# Mutating an antibody Fv against a BON domain-containing protein

The target was a BON domain-containing protein from Micromonosporaceae.

Target sequence: MPEPEEPSAGPYPANGADPFGFHPFGSDPGETDTPGATPAEEDLHLAALVTQRLRTDWETSRQPIAVTAQNRVVILTGAVTDSEVRRVAGELAWGVPGVHDVCNALFPRPHQRGR

Starting Fv, numbered sequentially along each chain: VH: EVQLQQSGAELVKPGASVKLSCTASGFTFTKHYIHWVKQRPEQGLEWIGRISVEDDDTKYDPKFQGKATITADTSSNTAYLQLSSLTSEDTAVYYCARGALMDYWGQGTTLTVSS VL: DIVLTQSQKFMSTSVGDRVSVTCKASQNIDKGLAWYQQKPGQSPKALIYSASNRHSGVPDRFTGSGSGTDFTLTISNVQSEDLAEYFCQQRYSSPYTFGGGTKLEIK

Nothing was measured in a lab: the structures were computed, and each effect was judged by how a prediction model rated the interface.

## Heavy-chain Y33→W + light-chain D30→S

This variant came out far behind the starting design in the prediction and could not be placed reliably. In the parent, heavy-chain Y33 in CDR-H1 hydrogen-bonded to target E84 and lay against R87, while light-chain D30 in CDR-L1 formed a salt bridge with target R62. Tryptophan lacks the hydroxyl and serine the charge, so either loss could have mattered.

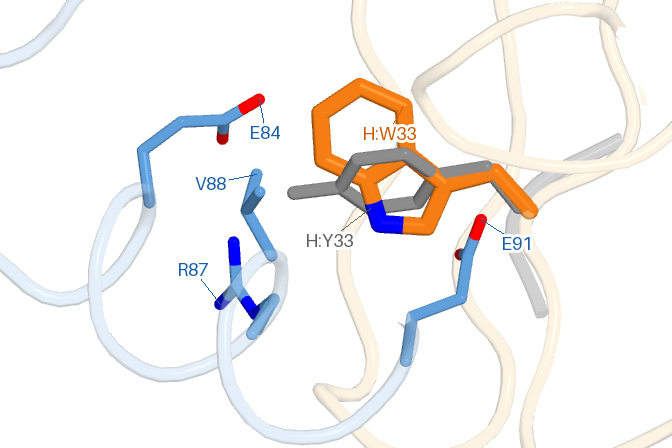
Heavy-chain Y33→W laid onto the parent's pose near target E84 and R87, with the old side chain gray, the new one orange and target residues blue. In every panel, a dashed line is a polar contact in that particular model; some don't hold up in repeat predictions, and the text doesn't count them.

## Heavy-chain A100→Y + light-chain S50→T

The model rated this pair much less likely to bind. Heavy-chain A100 in CDR-H3 had rested against target V88, and tyrosine reached further to hydrogen-bond with target D57. In CDR-L2, however, threonine lost serine's contact with target W58 and its hydrogen bond to that backbone. The pose shifted, perhaps to accommodate the added bulk.

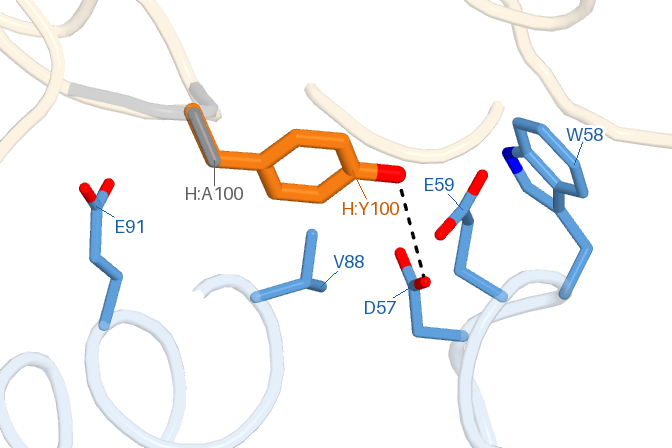
Heavy-chain A100→Y near target D57, V88 and E91, with the old binder laid onto the new pose.

## Light-chain K31→L + Y92→H

This variant scored level with the parent, which was kept. Leucine in CDR-L1 leaned on target W58, which lysine had only grazed, and histidine in CDR-L3 preserved tyrosine's contact with the same ring. The pose moved and heavy-chain Y33 no longer packed against target E84, so small gains and losses may have cancelled.

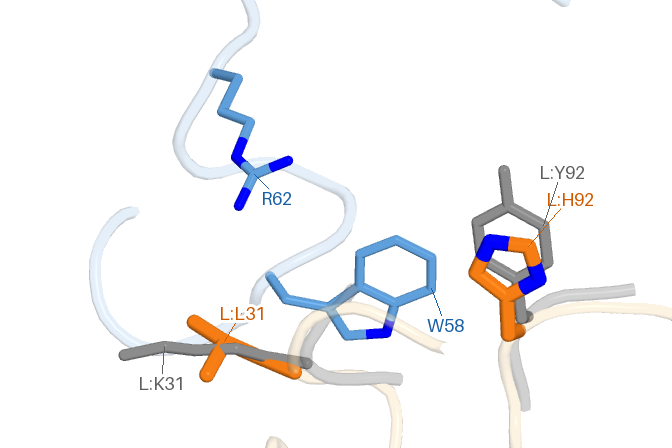
Light-chain K31→L and Y92→H beside target W58 and R62.

## Heavy-chain D55→F + light-chain D30→S

These mutations were predicted to be highly damaging and left no trustworthy pose. Heavy-chain D55 in CDR-H2 had paired with target R87, and light-chain D30 with target R62. Removing both charges plausibly weakened two separate anchors. D30→S was also in the first variant, but was never tested alone.

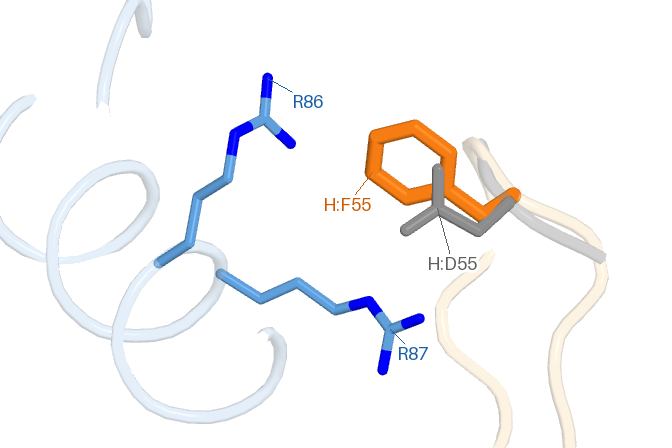
Heavy-chain D55→F laid onto the parent's pose near target R86 and R87.

## Heavy-chain T28→P + H32→F

This variant came out ahead in the prediction and became the parent. In CDR-H1, threonine had only brushed target W94, whereas proline settled against it. Phenylalanine kept histidine's contact with target E91 and also reached W94. Both new rings are nonpolar and suit an exposed tryptophan, which may explain the gain. The pose also shifted, giving heavy-chain K31 a salt bridge to target D101 and costing heavy-chain D57 its bridge to target R87.

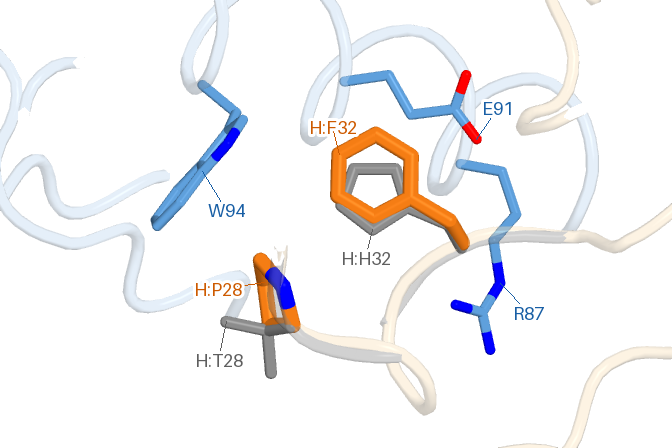
Heavy-chain T28→P and H32→F near target E91 and W94, with the old binder laid onto the new pose.

## Heavy-chain L101→N + light-chain K31→E

The pair was predicted to stabilize the complex, and both mutations were carried forward into the new parent. Heavy-chain L101 in CDR-H3 had touched target L92, while asparagine instead hydrogen-bonded to target D57. Light-chain K31 had been lying against target W58, and glutamate formed a salt bridge with target R62. Better polar pairing probably helped, though neither mutation was isolated. As the pose adjusted, heavy-chain K31 lost its bridge to target D101.

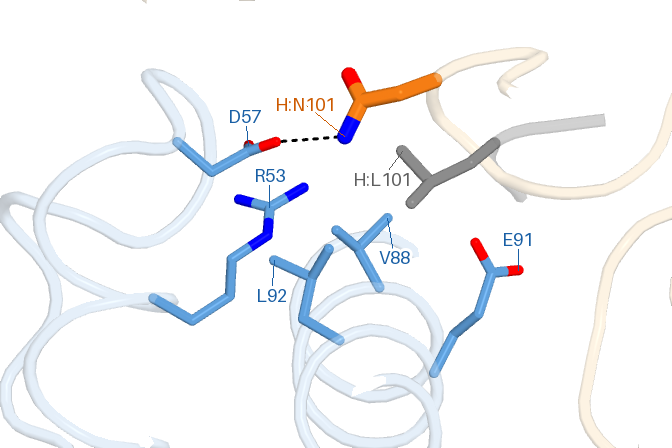
Heavy-chain L101→N among target R53, D57 and L92.

## Heavy-chain Y33→F + light-chain G32→F

This variant scored far below the parent. Without its hydroxyl, heavy-chain residue 33 lost the hydrogen bond to target E84. In CDR-L1, phenylalanine pressed against target T56, D57 and W58, where glycine had hardly made contact. The pose shifted, and the recently gained bonds from heavy-chain N101 and light-chain E31 disappeared. The extra packing apparently could not replace those polar interactions.

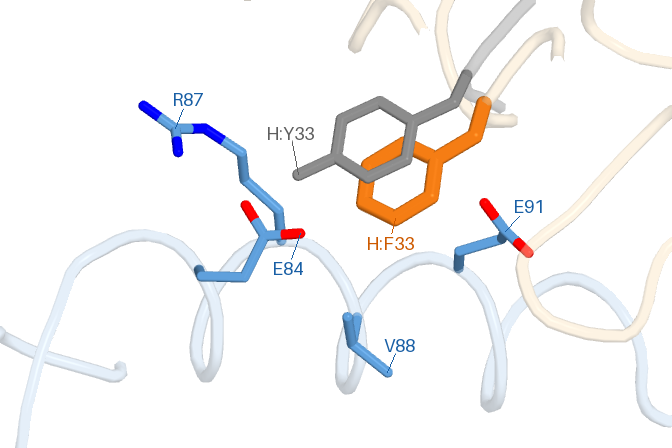
Heavy-chain Y33→F beside target E84, R87, V88 and E91.

## Heavy-chain K59→Y + light-chain Y49→N

These changes were predicted to be tolerated, with no gain, so the parent stayed. Heavy-chain position 59 in CDR-H2 was peripheral with either residue. The light-chain framework residue Y49 had lain against target R53 and T56 and hydrogen-bonded to T56, while asparagine bonded to target D57 instead. That exchange, along with a new bridge from heavy-chain E54 to target R87, may have compensated for losing the ring.

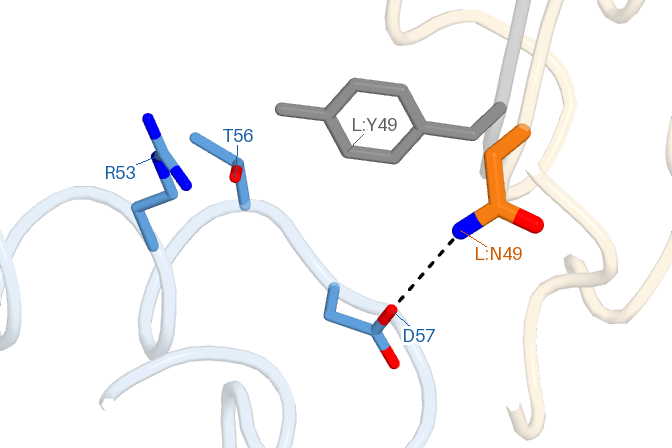
Light-chain Y49→N near target R53, T56 and D57.

## Light-chain N53→D + Y96→F

By the model, this variant was much less likely to bind. N53 in CDR-L2 had hydrogen-bonded to the backbone of target T56. Aspartate lost that bond, possibly because it lacks a side-chain donor. Phenylalanine in CDR-L3 made closer contact with target E84 than tyrosine had, but the pose shifted and light-chain Y49 and S50 lost packing against target T56 and D57.

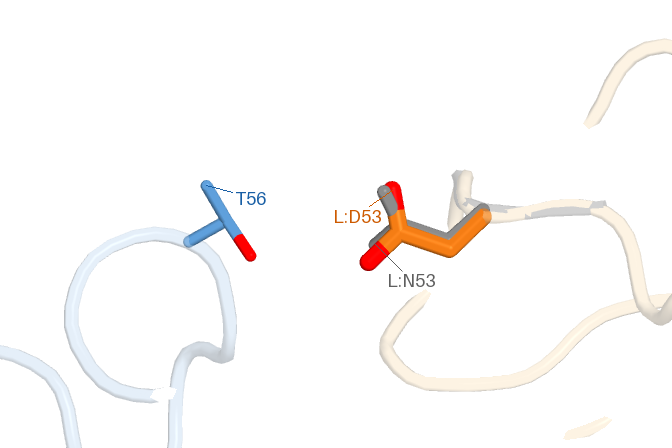
Light-chain N53→D beside target T56, with the old binder laid onto the new pose.

## Heavy-chain G99→D + light-chain G32→T

The prediction put this pair far behind the parent. Like the glycine it replaced in CDR-H3, aspartate only skimmed target E91, but it brought a negative charge near that acid. Threonine touched target W58, while light-chain S50 lost its packing there and light-chain E31 its bridge to target R62. Either glycine may have provided space or a backbone shape that its loop needed.

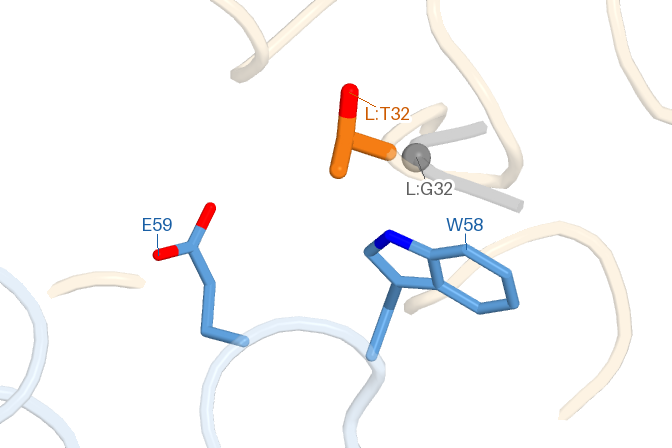
Light-chain G32→T near target W58 and E59.

## Heavy-chain G99→W + light-chain D30→E

This combination was predicted to destabilize the complex severely. Tryptophan found no consistent target partner, and glutamate merely rested on target W58, which aspartate grazed in this parent. Meanwhile heavy-chain Y33 lost its hydrogen bond to target E84, and heavy-chain A100 left target V88. A large residue at position 99 may have disturbed its neighbors.

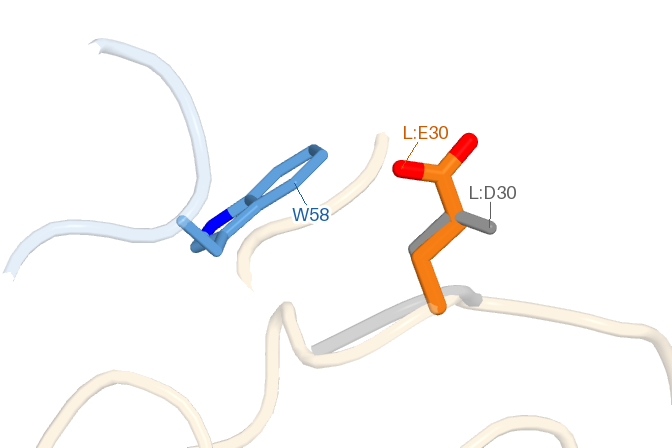
Light-chain D30→E beside target W58, with the old binder laid onto the new pose.

## Heavy-chain N101→E + light-chain N53→Q

This variant scored below the parent. Glutamate gained a salt bridge with target R53, but also placed its charge near target D57, asparagine's former hydrogen-bond partner. The longer glutamine touched target T56 without retaining the bond to its backbone. Repulsion and lost hydrogen bonds may have outweighed the new bridge.

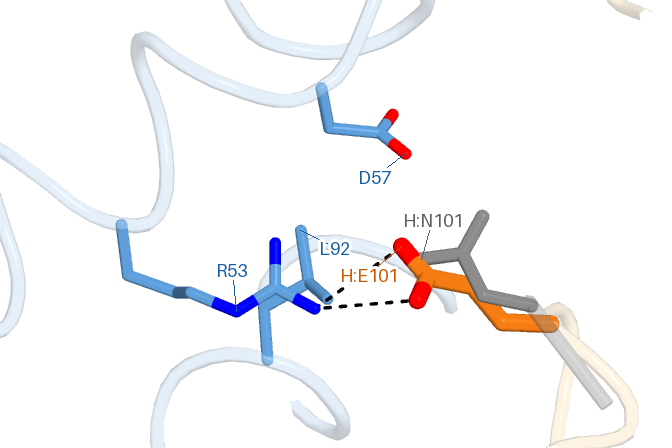
Heavy-chain N101→E among target R53, D57 and L92.

## Light-chain D30→Q + Y92→L

These mutations came out behind in the prediction. Glutamine made firmer contact with target W58 than aspartate had, and leucine touched that ring as tyrosine did, so the contacts offered no clear explanation. Since histidine had been tolerated at position 92 in an earlier pair, a flat ring might suit it better.

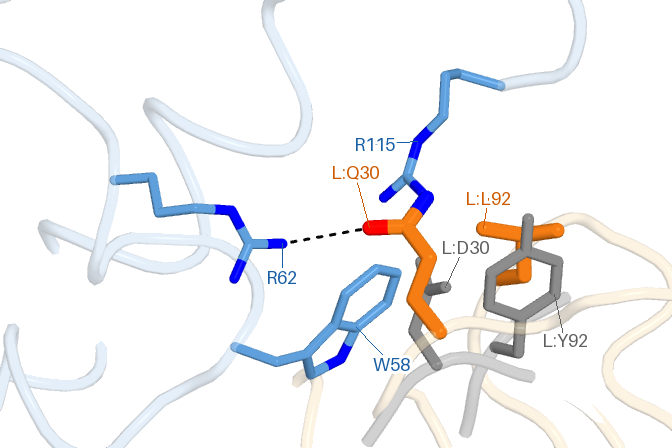
Light-chain D30→Q and Y92→L near target W58 and R62.

## Heavy-chain R50→L + light-chain R91→Y

The model found this variant far less likely to bind and gave it no dependable placement. Heavy-chain R50 in CDR-H2 had formed a salt bridge with target E84, despite sitting near the positive R87, and leucine could not supply that charge. Light-chain R91 in CDR-L3 had scarcely reached target W58, although it might have supported the surrounding loops.

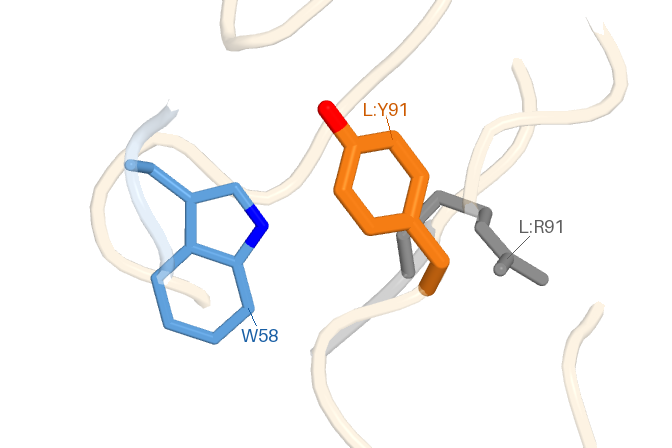
Light-chain R91→Y laid onto the parent's pose near target W58.

## Heavy-chain K31→Y + G99→L

This pair was predicted to be very damaging, with the binding position left uncertain. K31 had lain against target W94, and G99 just brushed target E91. Every variant replacing G99 fell far behind, whether with an acidic, aromatic or aliphatic residue. That suggested a need for glycine, though each carried a second mutation.

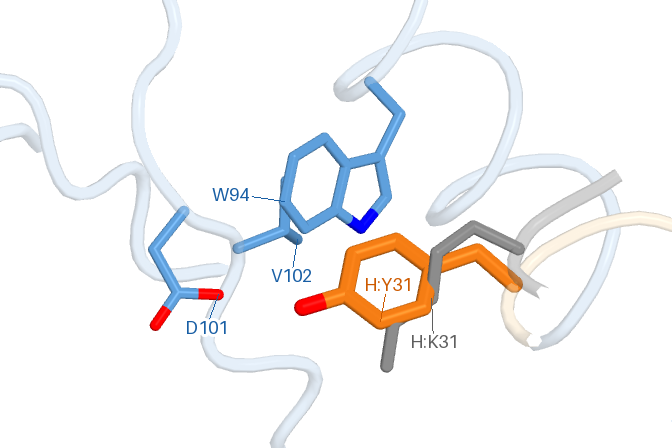
Heavy-chain K31→Y laid onto the parent's pose near target W94, D101 and V102.

## Light-chain Y49→R + S50→A

The variant scored well below the parent, by a large margin. Arginine traded tyrosine's contacts with target R53 and T56 for a salt bridge to target D57, and heavy-chain N101 lost its bond to that same acid. Alanine still touched target W58 but could not hydrogen-bond to its backbone. Because Y49→N had been tolerated, competition for D57 or the missing serine hydroxyl seemed likelier causes than loss of the ring.

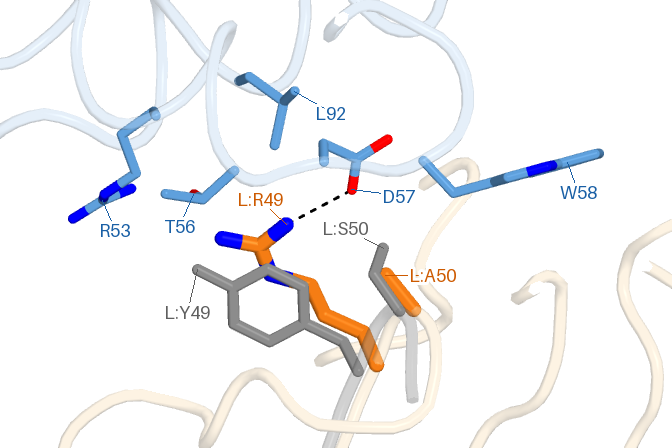
Light-chain Y49→R and S50→A near target T56, D57 and W58.

## Light-chain D30→F + E31→W

These aromatic replacements were predicted to destabilize the complex. Both rings lay against target W58 in a shifted pose, but the salt bridge from E31 to target R62 was gone. Here, added hydrophobic contact appeared to be a poor substitute for acidic residues in CDR-L1.

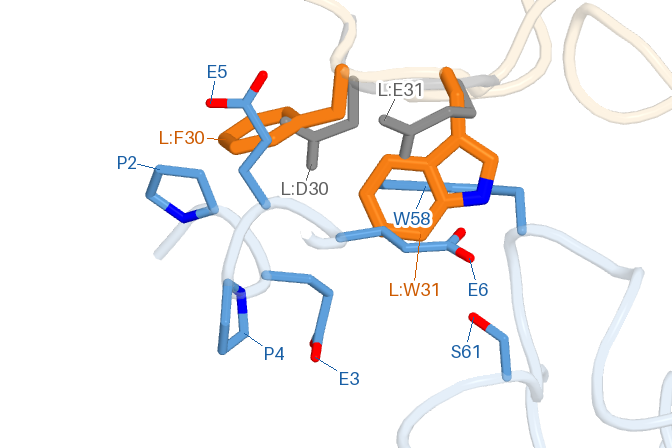
Light-chain D30→F and E31→W near target W58 and S61, with the old binder laid onto the new pose.

## Heavy-chain S52→N + N101→V

The prediction placed this variant behind the parent. Asparagine in CDR-H2 hydrogen-bonded to target R87, which serine had only approached. Valine gave up the bond to target D57 and made just glancing contacts nearby. That loss was a plausible cause, consistent with the leucine and glutamate designs also trailing those with asparagine at position 101.

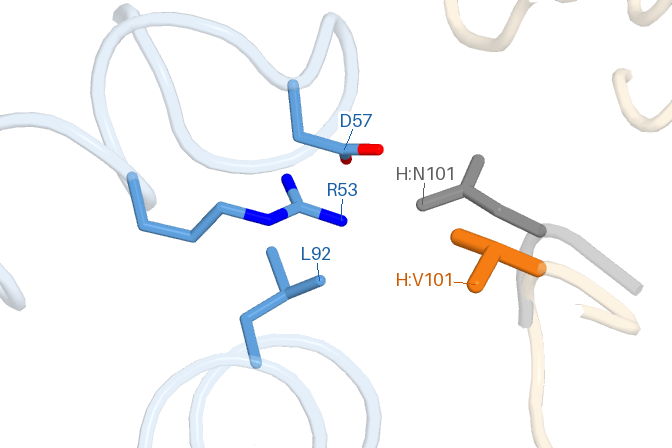
Heavy-chain N101→V among target R53, D57 and L92.

## The final design and what the target wants

The best design carried heavy-chain T28→P + H32→F + L101→N and light-chain K31→E. It came out far ahead of the start in the prediction, with a confidently modelled interface.

Final sequence: VH: EVQLQQSGAELVKPGASVKLSCTASGFPFTKFYIHWVKQRPEQGLEWIGRISVEDDDTKYDPKFQGKATITADTSSNTAYLQLSSLTSEDTAVYYCARGANMDYWGQGTTLTVSS VL: DIVLTQSQKFMSTSVGDRVSVTCKASQNIDEGLAWYQQKPGQSPKALIYSASNRHSGVPDRFTGSGSGTDFTLTISNVQSEDLAEYFCQQRYSSPYTFGGGTKLEIK

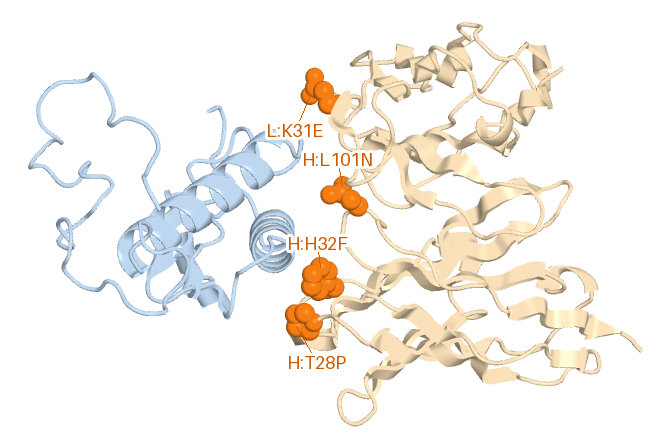
The whole final complex, with the target pale blue, the binder pale orange and side chains differing from the start as orange spheres.

Since all mutations came in pairs, preferences at single positions remain inferences. Along the target helix running through E84 to W94, the predictions favored nonpolar rings at heavy-chain 28 and 32 against W94. They also favored keeping heavy-chain Y33 and R50 as a hydrogen-bond donor and a positive partner for target E84, and the acidic heavy-chain D55 and D57 facing target R87. In CDR-H3, the preferred arrangement was glycine at 99, a small residue at 100 against target V88, and a neutral amide at 101 for target D57.

Around target T56 to R62, the predictions favored an acid at light-chain 31 for R62, a ring at light-chain 92 against W58, and light-chain S50 and N53 for hydrogen bonds to the target backbone. Light-chain position 49 accepted tyrosine or asparagine, while every variant replacing light-chain D30 fell behind.

The changes to avoid, by the model, were filling in heavy-chain G99 or light-chain G32, putting an acid beside target D57, and sacrificing established polar bonds for more bulk around target W58.